The target is ferrous iron transport protein A from Thermoproteota, and the sequence used here may be just one domain of it.

Target sequence: MDLGRLVPLVTMRPGQRGRIVILDVGRGKARRLMEMGLLPGETVDVVSNSIGPVVVRVRGIILALGRNVASRIWVEVM

Starting nanobody: DVQLQASGGGSVQAGGSLRLSCVASQNLSPDTLLGWYRQVPGSQRERVALIGRGNTNYAGSVEGRFTISRDNAKNSIYLQMNNLKPEDSAVYYCRAERDRAYWGQGTQVTVSS

Here is the predicted structure of the unmutated complex.
């Protein structure tokens, strides 16, 4: 079995799920993301990901993330 | 196409320290996700620590005792392991995430009580 494929959130497709492992952004932005529910250890479901923001669900909340931010959120694909 | 060479393992008594090193054969982008994993025979490899550009993540069992770091100029990643316990005994593997996962060959850490 692949030992935890780790990918940037921005590369995930709708319907994929993953566990957040690192928010590789600046400290202030990381704090903001965590306050919105995007914490290491939380599961994120990708709702949409085409040309605009990456839309995810975490703890039942829908969030739209800019692609730059989503490219720096590392996720272990489930 | 990226080769990782791990070193620094050895035998140490409980409470001791070791520093693992891993050198990559090519320059690693600062955005490359790097990590250390470990495996006890008969078990799955487990994640120990990850480091991105400047953010880290640790397994709960090692937090506060282990520190991952990177030196991009030397294409190297390190794991400083303090207050070692017998349950830390394992083969430690470095990993780099690029187009796919690249693994080092491993370095044995043995902690005696």
């Amino acid at each position: 079995m692949d030992l935890g494929r780790l990918v940037p959130l921005v590369t995930m497709r709708p319907g994929q799920r993953g566990r957040i492992v690192i928010l590789d952004v600046g400290r202030g932005k990381a704090r903001r993301l965590m306050e919105m529910g995007l914490l290491p250890g939380e599961t994120v479901d990708v709702v949409s990901n085409s040309i605009g923001p990456v839309v995810v669900r975490v703890r039942g909340i829908i969030l739209a993330l800019g692609r730059n931010v989503a490219s720096r959120i590392w996720v272990e694909v489930m | 196409d990226v080769q990782l060479q791990a070193s620094g393992g050895g035998s140490v008594q409980a409470g001791g320290s070791l520093r693992l090193s891993c050198v990559a054969s090519q320059n690693l982008s600062p955005d490359t996700l790097l990590g250390w994993y470990r495996q006890v025979p008969g078990s799955q490899r487990e994640r120990v620590a990850l480091i991105g550009r400047g953010n880290t993540n640790y397994a709960g069992s090692v937090e506060g005792r282990f520190t991952i770091s990177r030196d991009n100029a030397k294409n190297s990643i390190y794991l400083q392991m303090n207050n070692l316990k017998p349950e830390d005994s394992a083969v430690y593997y470095c990993r780099a995430e690029r187009d796919r996962a690249y693994w080092g060959q491993g370095t044995q850490v043995t902690v005696s009580s």

The site is a hydrophobic patch formed by target Leu3, Leu6, Val21, Ile22 and Trp74, with charged Asp24, Arg72 and Glu76 alongside. Numbering is sequential along each chain, not an antibody scheme. All structures and outcomes here are computed predictions, with no binding measurements behind them.

Every swap is in the binder, and each mutant is compared with the current lead, initially the starting nanobody.

## Mutant 1

Aspartate 31 goes to methionine, arginine 53 to phenylalanine and threonine 56 to isoleucine. Asp31 forms a salt bridge with target Arg72, Arg53 makes a backbone hydrogen bond to target Asp24, and Thr56 grazes target Ile22.

This variant probably binds far worse. The backbone bond survives, but Met31 merely rests against Arg72, and two framework aromatics leave target Leu3. The lost salt bridge and packing may both contribute.

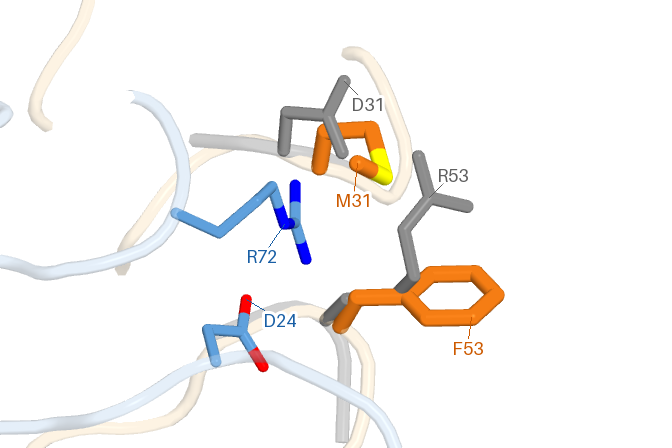
The swaps to Phe53 and Met31 near target Asp24 and Arg72, with old side chains gray, new ones orange and target residues blue. Each close-up shows one of several predicted models, with close polar atoms joined by dashes; the description keeps to bonds found in a majority of the models.

## Mutant 2

Asparagine 57 goes to threonine and aspartate 99 to arginine. Asn57 hydrogen-bonds to the backbone of target Val21 and touches Ile22; Asp99 has no steady partner.

With these swaps, engagement will likely be preserved, and the lead stays. Thr57 loses the hydrogen bond but keeps the Ile22 contact, suggesting that the bond is dispensable.

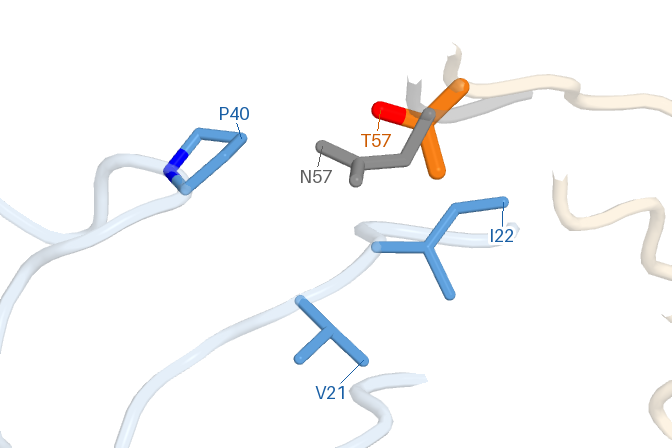
Asparagine 57 to threonine, with target Val21, Ile22 and Pro40.

## Mutant 3

Asparagine 55 goes to leucine, asparagine 57 to arginine and glutamate 97 to aspartate. Asn55 hydrogen-bonds to target Asp24 and Val25, Asn57 to target Val21, and Glu97 lies against target Leu6 and Trp74.

Predicted recognition is poorer. Arg57 keeps the Val21 bond and Asp97 both its contacts, but Leu55 makes no hydrogen bonds. Losing that polar anchor is a plausible cause.

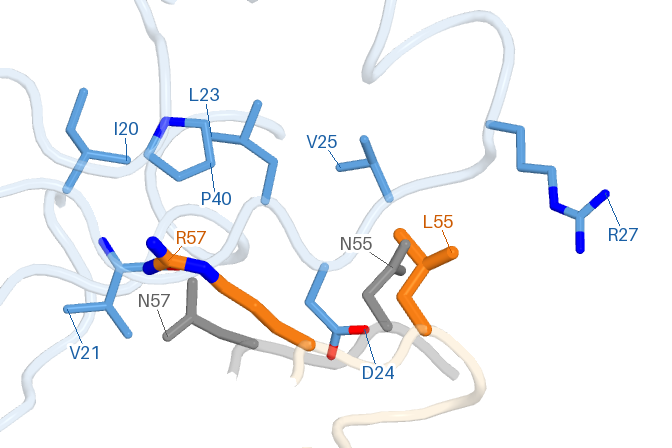
The swaps to Leu55 and Arg57, with target Val21, Asp24, Val25 and Pro40.

## Mutant 4

Glycine 54 goes to tyrosine and arginine 98 to glycine. Gly54 offers only a backbone hydrogen bond to target Asp24, and Arg98 has no lasting contact.

Modelled binding is enhanced, and this mutant becomes the lead. Tyr54 keeps the bond and lays its ring along target Asp24, Val25 and Gly26. The added surface probably helps, although Gly98, which only brushes target Arg5, may share the credit.

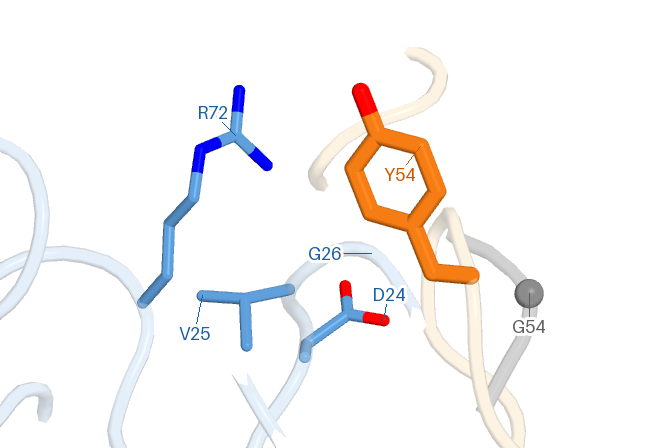
Glycine 54 to tyrosine, with target Asp24, Val25, Gly26 and Arg72.

## Mutant 5

Glycine 52 goes to aspartate and arginine 100 to valine. Gly52 sits just within reach of target Ile22 and Asp24, and Arg100 grazes target Arg5.

The variant probably binds far worse, and no reliable pose emerges. One possibility is that Asp52 crowds the interface while bringing negative charge close to Asp24.

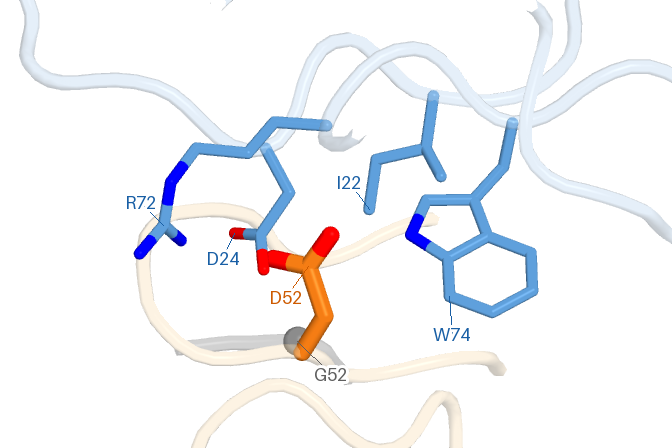
Glycine 52 to aspartate, laid onto the earlier pose, with target Ile22, Asp24, Arg72 and Trp74.

## Mutant 6

Glycine 52 goes to lysine and glutamate 97 to tryptophan. Gly52 lies near target Ile22 and Asp24, while Glu97 rests on target Trp74.

Engagement will likely be greatly impaired. Lys52 forms a salt bridge with Asp24 and Trp97 reaches target Leu6, but binder Asp31 and Arg53 lose their bonds to the target. With both charges faring badly, position 52 may lack room for a side chain, though neither swap is tested alone.

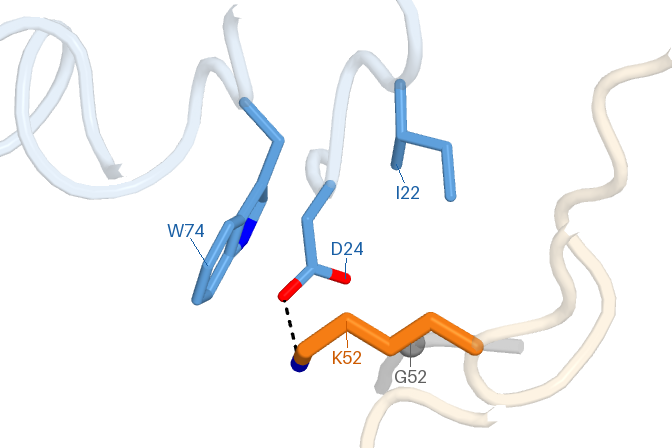
Glycine 52 to lysine, with target Ile22, Asp24 and Trp74.

## Mutant 7

Leucine 33 goes to phenylalanine, asparagine 55 to glutamine and threonine 56 to isoleucine. Leu33 nestles among target Leu6, Ile22 and Trp74. Asn55 hydrogen-bonds along target residues 23 to 25, and Thr56 skims target Ile22.

Predicted recognition is much poorer, without a dependable pose. All three side chains grow, so crowding is plausible, but no single culprit can be named.

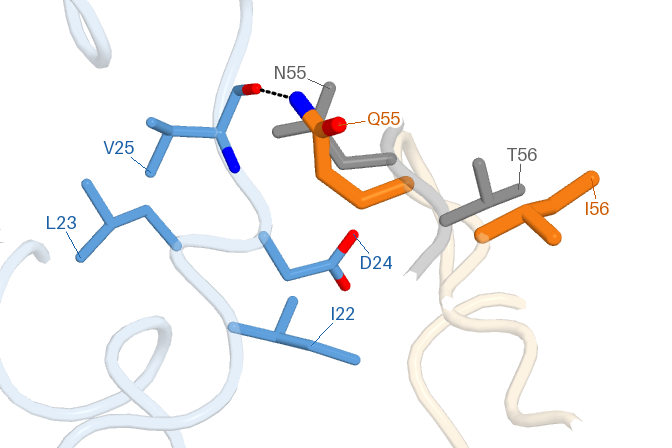
The swaps to Gln55 and Ile56, with target Ile22, Leu23, Asp24 and Val25.

## Mutant 8

Leucine 33 goes to tryptophan and leucine 50 to isoleucine. Both leucines touch target Leu6, and Leu33 also meets Ile22 and Trp74.

Modelled binding is sharply diminished. The binder shifts, both new residues settle on Trp74 alone, and the salt bridge from binder Arg47 to target Glu76 breaks. The patch seems to need a matching shape as well as hydrophobicity.

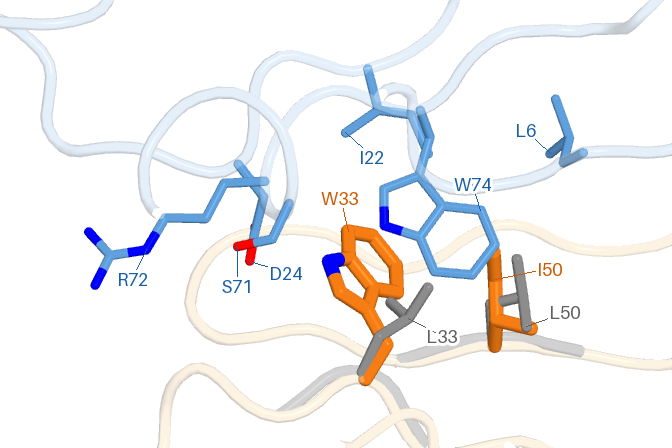
The swaps to Trp33 and Ile50, with the old binder laid onto the new pose near target Leu6, Ile22 and Trp74.

## Mutant 9

Threonine 56 goes to serine and glutamate 97 to valine. Thr56 lightly touches target Ile22, and Glu97 leans on target Trp74.

This variant probably binds about equally, so the lead is unchanged. Ser56 remains peripheral, while Val97 contacts target Leu6 and Trp74. Position 97 apparently does not need its charge.

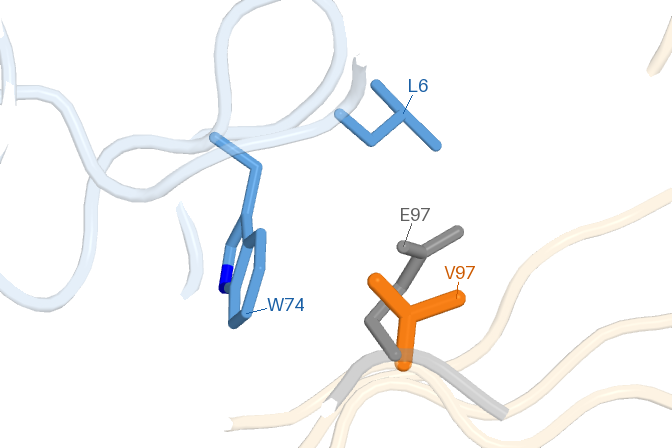
Glutamate 97 to valine, with target Leu6 and Trp74.

## Mutant 10

Threonine 56 goes to alanine, asparagine 57 to threonine and aspartate 99 to arginine. Thr56 grazes target Ile22, Asn57 bonds to the backbone of target Val21, and Asp99 now has a backbone hydrogen bond to target Arg5.

Engagement will likely be enhanced, making this the lead. Both bonds go, but Thr57 meets Ile22, binder Leu50 regains Val21 and binder Tyr54 reaches target Arg72. The swaps at 57 and 99 were neutral in mutant 2, so the gain may reflect Ala56, the changed background, or both.

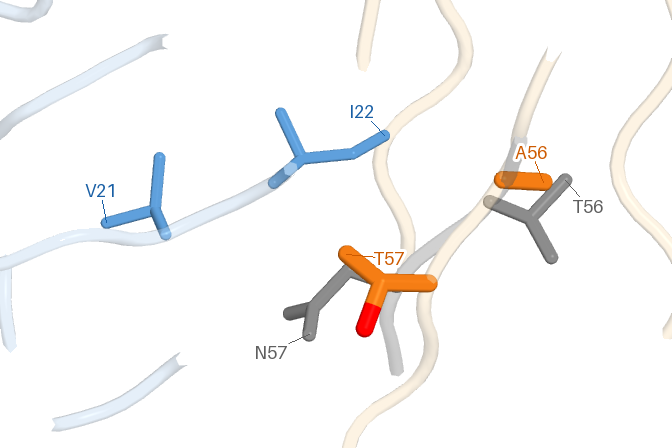
The swaps to Thr57 and Ala56, with target Val21 and Ile22.

## Mutant 11

Leucine 33 and tyrosine 54 both go to isoleucine, and glutamate 97 to aspartate. Leu33 touches target Leu6, Ile22 and Trp74; Tyr54 covers target Asp24, Val25 and Arg72; Glu97 meets target Leu6 and Trp74.

Predicted recognition is poorer. Ile33 keeps only Trp74, Ile54 loses Arg72, and Asp97 keeps only Leu6. Thinner packing at all three positions is the likely reason.

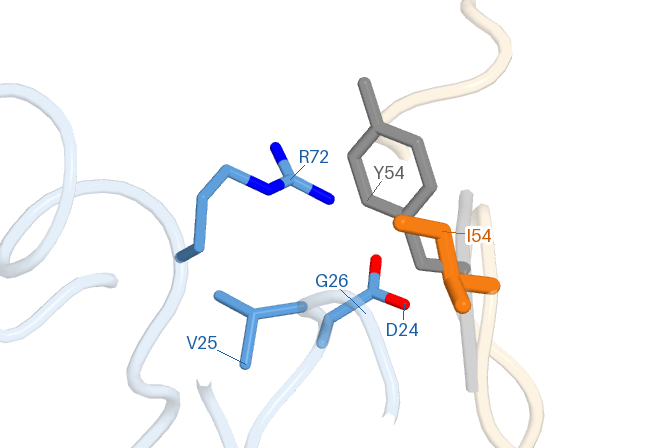
Tyrosine 54 to isoleucine, with target Asp24, Val25, Gly26 and Arg72.

## Mutant 12

Leucine 33 goes to serine and glutamate 97 to phenylalanine. Both old residues contact target Leu6 and Trp74, and Leu33 adds Ile22.

Modelled binding is greatly diminished, and the pose is uncertain. Small, polar serine probably leaves the hydrophobic patch uncovered, and a ring at 97 may fit poorly too.

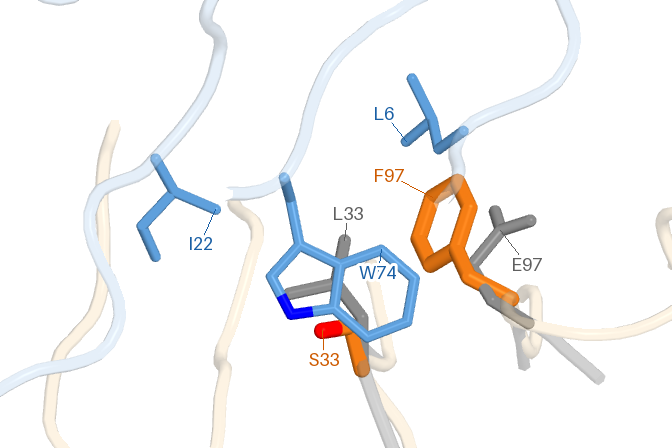
The swaps to Ser33 and Phe97, laid onto the earlier pose, with target Leu6, Ile22 and Trp74.

## Mutant 13

Arginine 95 goes to glutamine and glutamate 97 to threonine. Arg95 hydrogen-bonds to the backbone of target Gly4, and Glu97 lies across target Leu6 and Trp74.

The variant probably binds about equally, and the lead stays. Gln95 has no steady partner and Thr97 retains Trp74, suggesting that the arginine's bond contributes little.

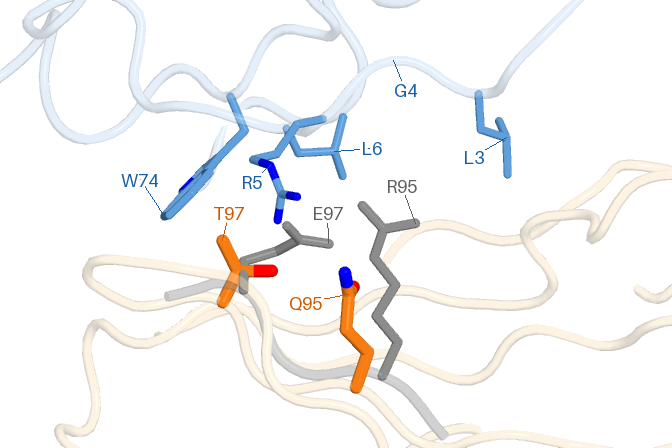
The swaps to Thr97 and Gln95, with target Leu3, Gly4, Leu6 and Trp74.

## Mutant 14

Aspartate 31 and arginine 95 both go to leucine. Asp31 by now only brushes target Trp74, while Arg95 bonds to target Gly4.

Engagement will likely be enhanced, and this mutant takes over as lead. The pose shifts: Leu95 packs against target Leu3, and binder Thr32 settles on target Arg72 and Trp74, with a backbone hydrogen bond to the latter. Leu31 makes only glancing contact. Pairing two leucines and reseating CDR1 may explain the gain, and unlike in mutant 1, Asp31 has no salt bridge to lose.

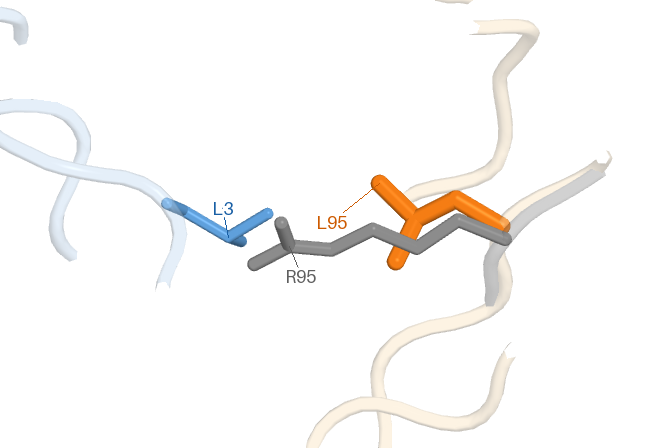
Arginine 95 to leucine beside target Leu3, with the old binder laid onto the new pose.

## Mutant 15

Leucine 31 goes to isoleucine, and leucine 50 and tyrosine 54 both go to phenylalanine. Leu31 skims target Asp24 and Arg72, and Leu50 touches target Ile22. Tyr54 now pairs backbones with target Leu23 and lies against Leu23, Arg27, Ala30 and Met34.

Predicted recognition is much poorer. The binder moves, Phe54 returns to target residues 24 to 26, Phe50 makes little contact, and binder Thr32 loses its hold. Ile31 reaches Arg72, which apparently cannot compensate.

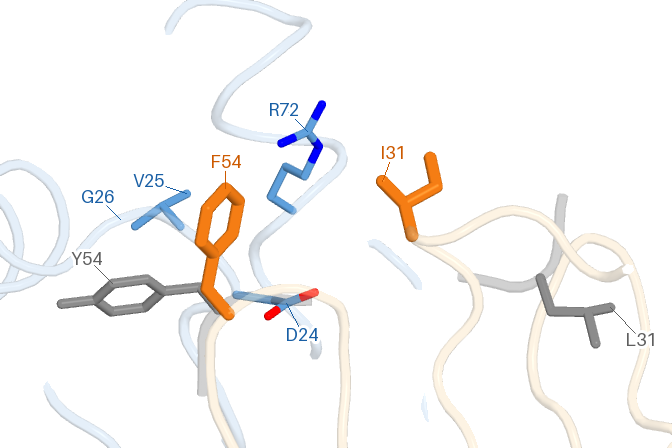
The swaps to Phe54 and Ile31, with the old binder laid onto the new pose near target Asp24, Val25, Gly26 and Arg72.

## Mutant 16

Tyrosine 54 goes to glutamate and asparagine 55 to threonine. Tyr54 lies against target Leu23 and the helix carrying Ala30 and Met34. Asn55 bonds to the backbone of target Val21 and Leu23.

Modelled binding is sharply diminished. Glu54 gains a salt bridge with target Arg72 and Thr55 still makes hydrogen bonds, but the pose shifts and binder Thr32 lets go. New polar contacts seem a poor trade for the ring's packing.

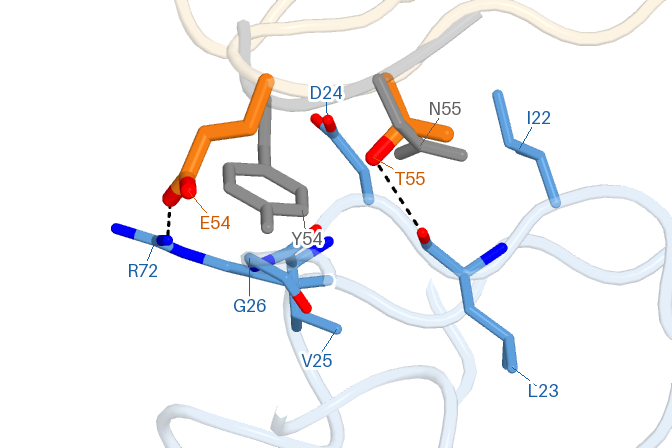
The swaps to Glu54 and Thr55, with the old binder laid onto the new pose near target Leu23, Asp24, Val25, Gly26 and Arg72.

## What the target favors

The best design is mutant 14, which has a confidently modelled interface and is predicted to bind far better than the start. It carries Tyr54 and Gly98 from mutant 4, Ala56, Thr57 and Arg99 from mutant 10, and its own Leu31 and Leu95.

Final sequence: DVQLQASGGGSVQAGGSLRLSCVASQNLSPLTLLGWYRQVPGSQRERVALIGRYNATYAGSVEGRFTISRDNAKNSIYLQMNNLKPEDSAVYYCLAEGRRAYWGQGTQVTVSS

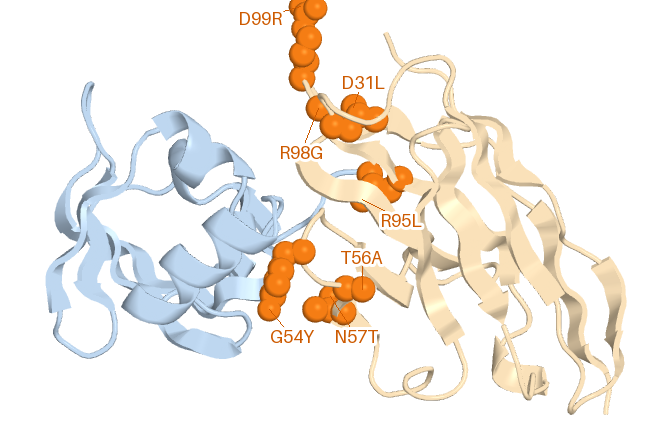
The whole final complex, with the target pale blue, the binder pale orange and side chains that differ from the start as orange spheres.

The predictions favor well-fitted hydrophobic side chains: binder Leu33 on target Ile22 and Trp74, binder Leu50 on Ile22, and binder Leu95 on target Leu3. They favor tyrosine at 54 against the target helix, and asparagine at 55 to hydrogen-bond with exposed target backbone. Binder Thr32 holds target Arg72 and Trp74, while framework Arg47 and Arg70 pair with target Glu76 and Asp24. Position 56 does best small, and 97 tolerates valine or threonine.

The predictions discourage charged side chains in place of Gly52, aromatic rings at 33, 50 or 97, and replacing Leu33, Tyr54 or Asn55, even conservatively. Since swaps always came in groups, these preferences remain inferences. Twice a new salt bridge accompanies much weaker predicted binding, so the models favor keeping the overall fit over adding one attractive contact.